# Exploring a minibinder's interface with a NadR/Ttd14 AAA protein

The target is a bacterial NadR/Ttd14 AAA domain-containing protein, possibly a single domain of it. Its binding site spans helices and loops, mixing aromatic and aliphatic side chains with charged ones.

Target sequence: MRQHRRFLITGCSGGGKSTLTQALARAGYATVPEPGRRIVKEERAGSGRALPWVDPEGFARRALEMATRDLEGAGAVDTFFDRGTLDAHVALHHLTGAPVPGEWPYSQPVFCVPPWREIFVNDAERMHDFGVAEAEYRRILTALGASEVQYHIVPKLSVEERLAFVLERI

Starting 79-residue minibinder: SLPFFSDEDYPEMKKLVKELIKELKEKKEKGEYISQKAEEELKKGHKYIRRYLEKYPDDEEGKRLKSQLEDLLVYAYFQ

Folding the sequences together gives this model.
């Protein structure tokens, strides 16, 4: 019997998740784009009350709802998700102290992208922003480590090498 | 939220928002990085324009400024 696997790509902002997801799509895999851009598009067309710069907590709750529906709605094929319920729960914990689940509805392994220090090192403002990206990454690692999920850190290599890394481990 | 402007201050607020938009729009057009410090200024501008539009919902310049700030915030937030 065929199993439809649900692979999560998580990690910090600016870690190349969308580029990796696009490479997976070009290689013929089903992919789901991250919730944040879709939520922003919907909120700009509506009330704007849950925009991430207006209500970060409301944005994170919308992200959790959307990621849950993305999982429920995924087709009868292996699918890669650019962020998911894990990312939303981690954000909600950071913002409100809400508990983080001890298990996740994704296939093993999970893939986690790290921040790239090399992008940030030559500018004082970018050095500060690297610290913020690293803190986000650490919160995600903490959630992964607190569960029994198998995960891999995606290496800081070319998009083609990162794609190969992922495909060798599924 | 903090009050920032009275009605008498709105022309100055709009001027400052326009200057911020001009500077950061050039960065976006070149595909350049927008720092979190600059992103915080965009958030402040957006908050002020939202408050302005609560009082003057039909001001077309205000609506344009809001849209331009949001375009930049999308770029900065998702870069």
């Amino acid at each position: 019997m065929r199993q439809h696997r649900r692979f999560l790509i998580t990690g910090c902002s600016g870690g190349g998740k969308s580029t990796l997801t696009q490479a997976l799509a070009r290689a013929g895999y089903a992919t789901v784009p991250e919730p944040g851009r879709r939520i922003v598009k919907e909120e700009r067309a509506g009330s704007g009350r849950a925009l991430p710069w207006v209500d970060p907590e409301g944005f994170a709750r919308r992200a959790l709802e959307m990621a849950t529906r993305d999982l429920e709605g995924a087709g009868a094929v292996d699918t890669f998700f650019d962020r998911g319920t894990l990312d939303a729960h981690v954000a909600l914990h950071h913002l409100t102290g809400a508990p983080v689940p001890g298990e996740w509805p994704y296939s093993q392994p999970v893939f986690c992208v790290p921040p790239w220090r090399e992008i940030f090192v030559n500018d004082a403002e970018r050095m500060h922003d690297f610290g913020v990206a690293e803190a986000e990454y650490r919160r995600i690692l903490t959630a992964l480590g607190a569960s029994e999920v198998q995960y891999h850190i995606v290496p800081k290599l070319s998009v083609e090498e990162r794609l190969a890394f992922v495909l060798e481990r599924i | 939220s903090l009050p920032f402007f009275s009605d008498e201050d709105y022309p100055e607020m709009k001027k400052l928002v326009k200057e911020l938009i001009k500077e950061l729009k050039e960065k976006k057009e070149k595909g350049e990085y927008i720092s979190q410090k600059a992103e915080e200024e965009l958030k402040k501008g957006h908050k002020y324009i939202r408050r302005y539009l609560e009082k003057y919902p039909d001001d077309e310049e205000g609506k344009r400024l809001k849209s331009q700030l949001e375009d930049l915030l999308v770029y900065a937030y998702f870069q």

All structures here are modeled, so every effect on binding is a prediction rather than a measurement. Each variant is compared with its parent, the best design so far.

## S35V+L73M+V74A+F78D

What happens when these changes include trading a ring for an acid? Predicted affinity falls sharply. In the parent, binder Phe78 lies against target Glu34, Gly36, Arg37 and Val40, while binder Ser35 hydrogen-bonds to target Glu125. Both ring and hydroxyl disappear, but no reliable complex emerges to show which change matters.

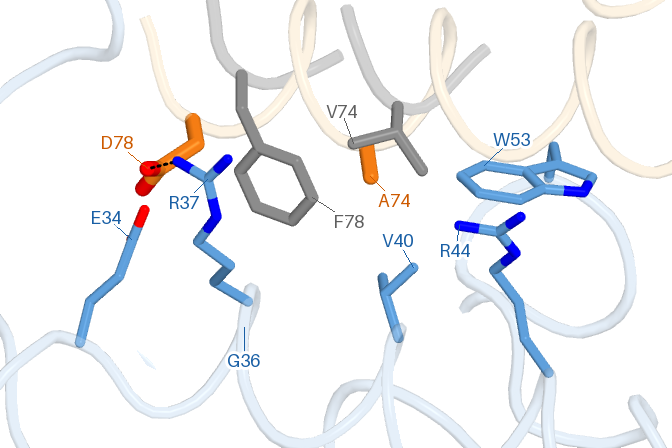
F78D and V74A near target Glu34, Arg37, Val40 and Trp53, with old side chains gray, new ones orange and target residues blue. The close-ups each come from a single predicted structure, whose polar contacts are dashed; only those that persist from model to model count as bonds in the text.

## Y33F+R50N+Y77F+F78M

How does a set with nonpolar methionine at binder position 78 fare? It is predicted to be severely damaging, with no dependable binding pose. The parent's Tyr33 hydrogen-bonds to target Asp129, its Arg50 touches target Val54, and its Tyr77 meets target Pro52 and Phe59. Disturbing these contacts or those of Phe78 could contribute.

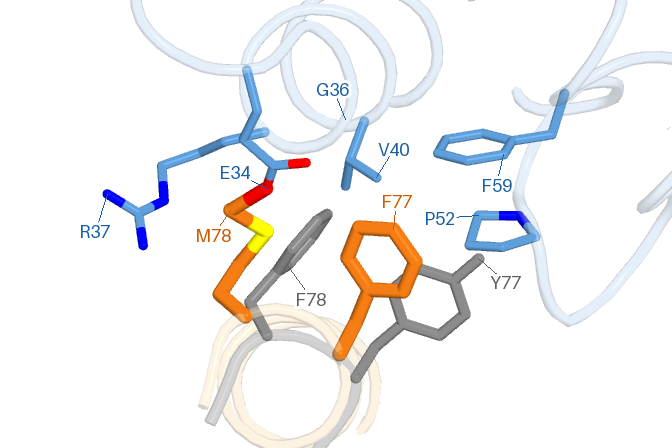
F78M and Y77F beside target Arg37, Val40, Pro52 and Phe59.

## F78G

Can glycine alone replace binder Phe78? Predicted affinity falls steeply, and the binder's placement becomes uncertain. Glycine could in principle keep the backbone hydrogen bond to target Arg37, so lost ring packing or a less stable third helix is the likely cause.

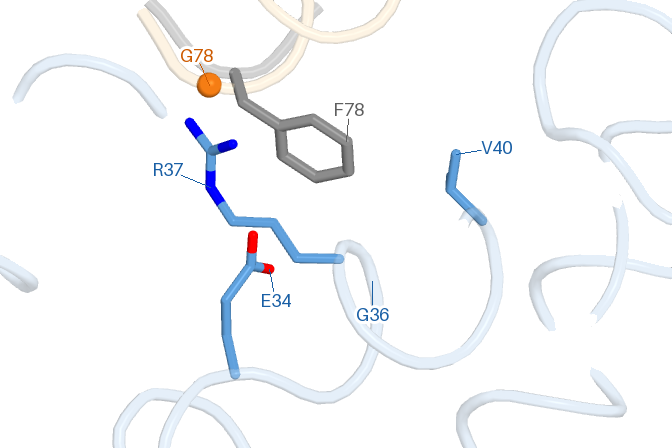
F78G beside target Glu34, Gly36, Arg37 and Val40.

## Q36I+E70Q+Y77V+F78E

What if the binder's neighboring rings change along with Gln36 and Glu70? The combination is predicted to be highly damaging and yields no convincing complex. Besides removing the rings, it neutralizes binder Glu70, the salt-bridge partner of target Arg44. The new Glu78 might also repel target Glu34.

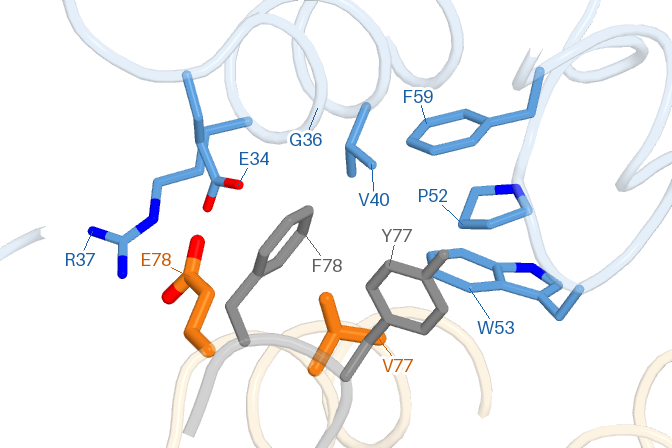
F78E and Y77V near target Glu34, Arg37, Pro52 and Phe59.

## H46L

Does leucine suit the place of His46 in the binder's second helix? Predicted affinity falls greatly, leaving no trustworthy pose. Histidine rests against target Trp53, and its flat ring may fit that tryptophan in a way branched leucine cannot.

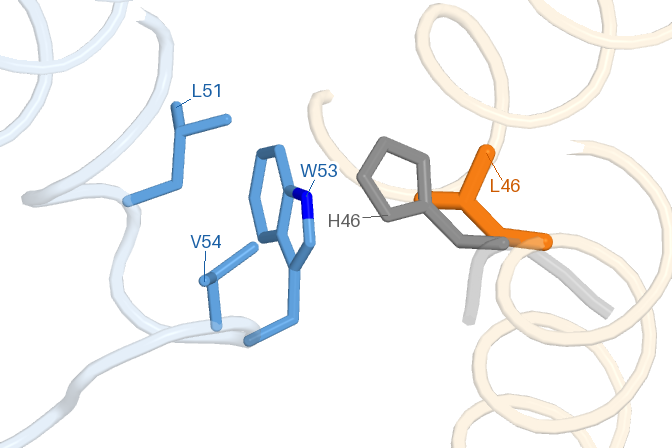
H46L beside target Leu51, Trp53 and Val54.

## Y10D+S35T+K37R+V74T

What comes of modest interface changes combined with a new aspartate in a loop? Predicted affinity rises, and this variant becomes the parent. Binder Lys37 only grazes target Glu125, whereas Arg37 lies against it and forms a salt bridge. Binder Thr35 keeps the hydrogen bond to that glutamate.

Binder position 10 still has no lasting target contact, and position 74 still touches only lightly. The salt bridge is a plausible explanation, although this variant does not isolate it.

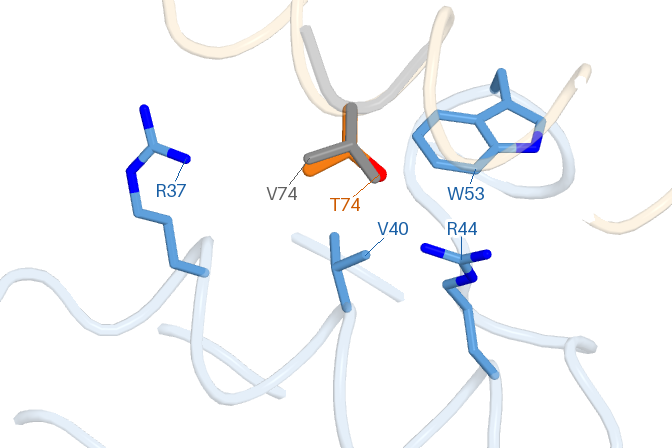
V74T among target Arg37, Val40, Arg44 and Trp53.

## K43A

How does trimming binder Lys43 to alanine affect the design? The change is predicted to be advantageous and is carried forward. Lysine leans on target Trp53, which alanine scarcely reaches, while binder Thr35 gains packing against target Glu125. Removing a flexible, charged side chain beside the tryptophan may outweigh the lost contact, and alanine may also steady the helix.

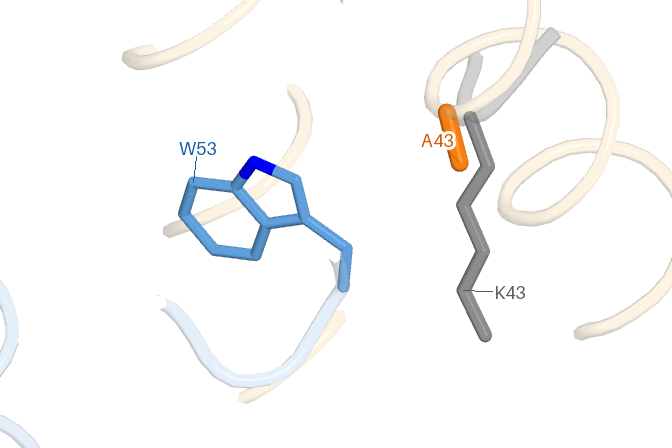
K43A beside target Trp53.

## L73V

Can the smaller valine stand in for Leu73 in the binder's third helix? Predicted affinity falls. Either residue contacts target Trp53, but the neighbors rearrange: binder Ala43 now touches that ring, His46 trades packing on it for a hydrogen bond, and Arg50 leaves target Val54 for the backbone of target Gly48. Valine's shorter reach may alter how the helices sit.

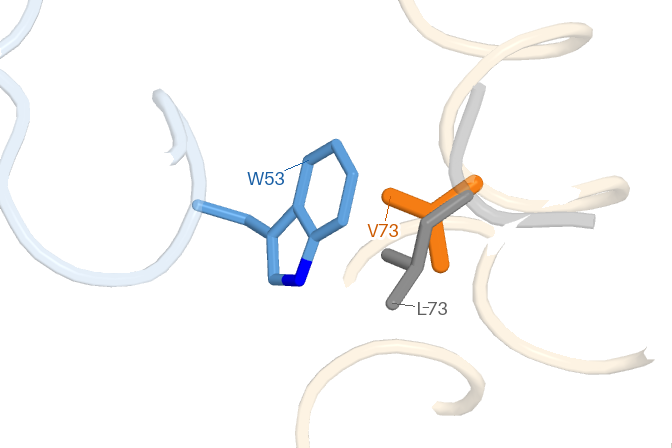
L73V beside target Trp53.

## L73E

What about glutamate at the same position? It is predicted to be strongly damaging, and no reliable pose remains. Binder Leu73 offers target Trp53 a nonpolar surface, and putting a charge there probably carries a high cost in shedding water.

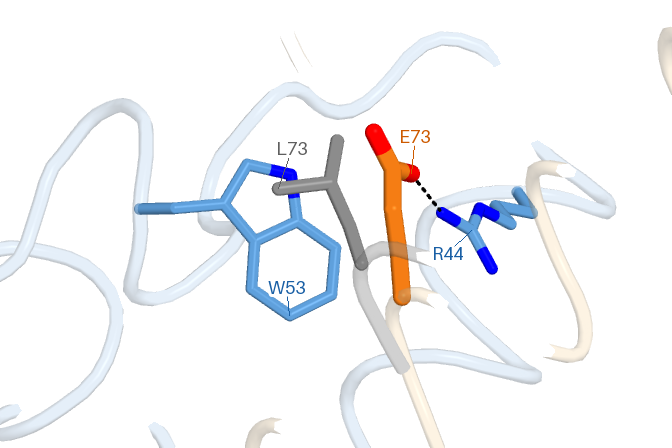
L73E near target Arg44 and Trp53.

## Q36M+E70M+L73K+F78Y

How does a set that keeps binder position 78 aromatic perform? Predicted affinity falls far below the parent's, with no credible bound arrangement. Binder Met70 cannot form a salt bridge with target Arg44, and Lys73 puts charge where leucine meets target Trp53. With those changes present, tyrosine at 78 cannot be judged separately.

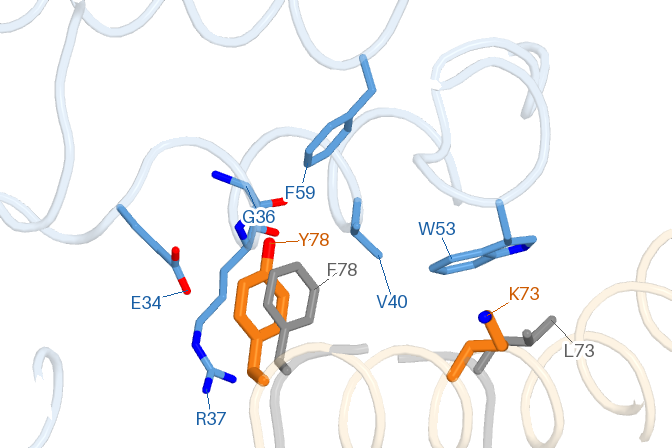
F78Y and L73K near target Glu34, Arg37, Val40 and Trp53.

## R37K+S67D+Y77D+F78R

What follows when all these binder positions receive charged residues? The result is predicted to be very damaging. Binder Arg78 gains a salt bridge to target Glu34, and binder Lys37 and Asp67 preserve their predecessors' contacts. Binder Asp77, however, retains target Pro52 while losing Phe59. A new charge pair apparently cannot make up for the combined changes, including the loss of both rings.

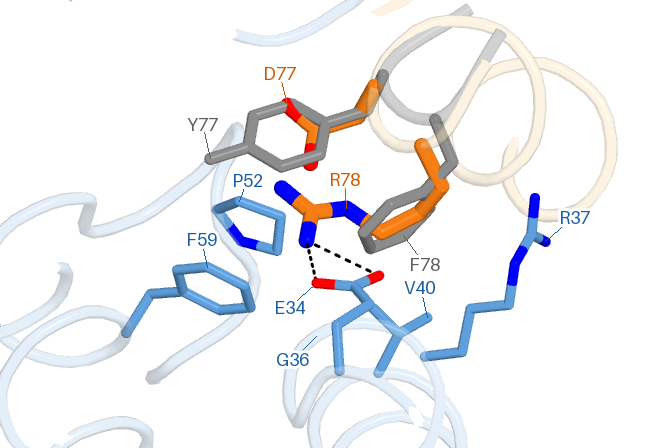
F78R and Y77D near target Glu34, Arg37, Pro52 and Phe59.

## H46Y

Is there room for a larger ring at binder position 46? Tyrosine is predicted to be tolerated, with no clear gain, so the parent stays. It extends histidine's contact with target Trp53 to Leu51 and Val54. Meanwhile binder Arg50 loses target Val54 and binder Glu70 loses target Trp53, perhaps offsetting the broader packing.

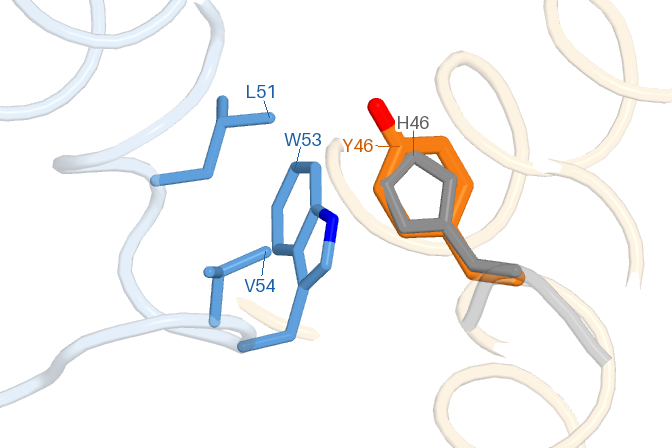
H46Y beside target Leu51, Trp53 and Val54.

## H46V

And what does valine do there? Predicted affinity falls sharply. Binder Val46 hardly reaches target Trp53. Binder Arg50 and Glu70 lose the same contacts as in the tyrosine variant, so those losses alone seem insufficient to explain the drop. Taken with leucine, this suggests that position 46 needs a ring.

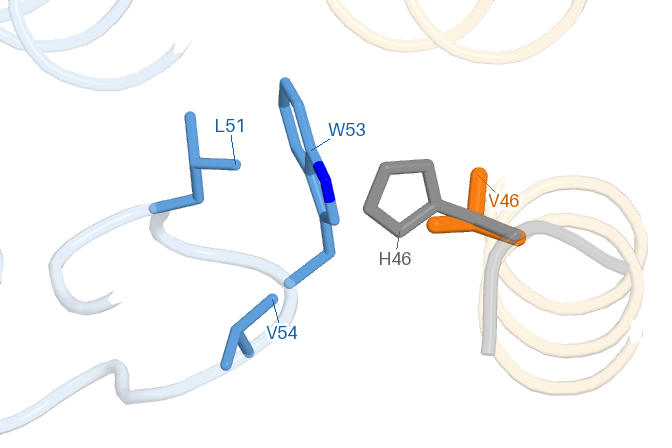
H46V beside target Leu51, Trp53 and Val54.

## R50S

Does shortening binder Arg50 to serine matter? Predicted affinity is essentially unchanged, and the parent is retained. Serine gives up the contact with target Val54 and finds no steady replacement, suggesting that this contact adds little.

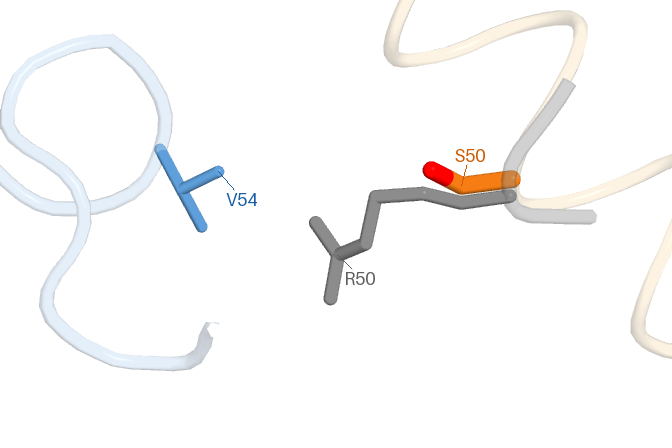
R50S near target Val54.

## S67H

How does the binder respond to histidine in place of Ser67? The change is predicted to be about neutral and is not kept. Both residues make a backbone hydrogen bond with target Arg44, which may explain why the side chain makes little difference.

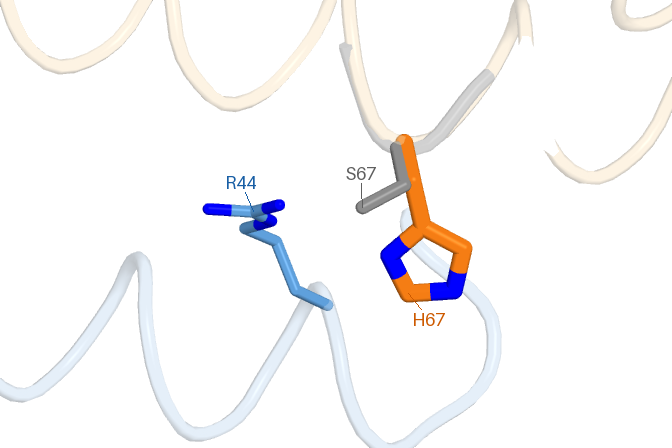
S67H beside target Arg44.

## Y33R+Q36L+E70D+D71T

What if the binder's adjacent acids change together with Tyr33 and Gln36? Predicted affinity falls. Binder Asp70 and Thr71 still contact target Arg44, but neither keeps its salt bridge. Binder Arg33 loses tyrosine's packing against target Phe120, Arg126 and Asp129 and its hydrogen bond to Asp129, while binder Leu36 preserves glutamine's contacts. New hydrogen bonds to target Trp53 and Arg44 apparently do not compensate.

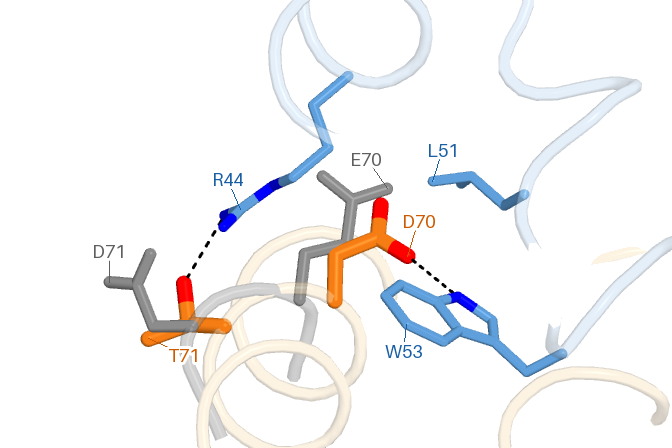
E70D and D71T near target Arg44, Leu51 and Trp53.

## What this target wants from a binder

The best design carries Y10D+S35T+K37R+K43A+V74T. Its interface is modeled with confidence, and its predicted binding is far better than the starting design's.

Final sequence: SLPFFSDEDDPEMKKLVKELIKELKEKKEKGEYITQRAEEELAKGHKYIRRYLEKYPDDEEGKRLKSQLEDLLTYAYFQ

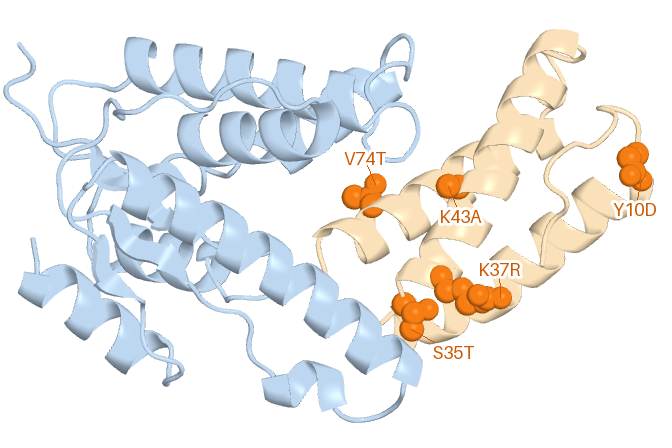
The final complex, with the target pale blue, the binder pale orange and side chains that differ from the start as orange spheres.

The predictions most directly favor a ring at binder position 46, histidine or tyrosine, and leucine at 73, both against target Trp53, with alanine preferred over lysine at nearby 43. They also favor binder Phe78 against target Glu34, Gly36, Arg37 and Val40.

Combined changes give less certain support to binder Tyr77 against target Pro52 and Phe59, binder Tyr33 against target Asp129, and complementary charges: binder Glu70 and Asp71 facing target Arg44, and binder Arg37, alongside the hydroxyl-bearing Thr35, facing target Glu125. Binder positions 50 and 67 appear more permissive.

The predictions argue against aliphatic replacements at binder position 46, a shorter or charged residue at 73, and stripping the ring from 78.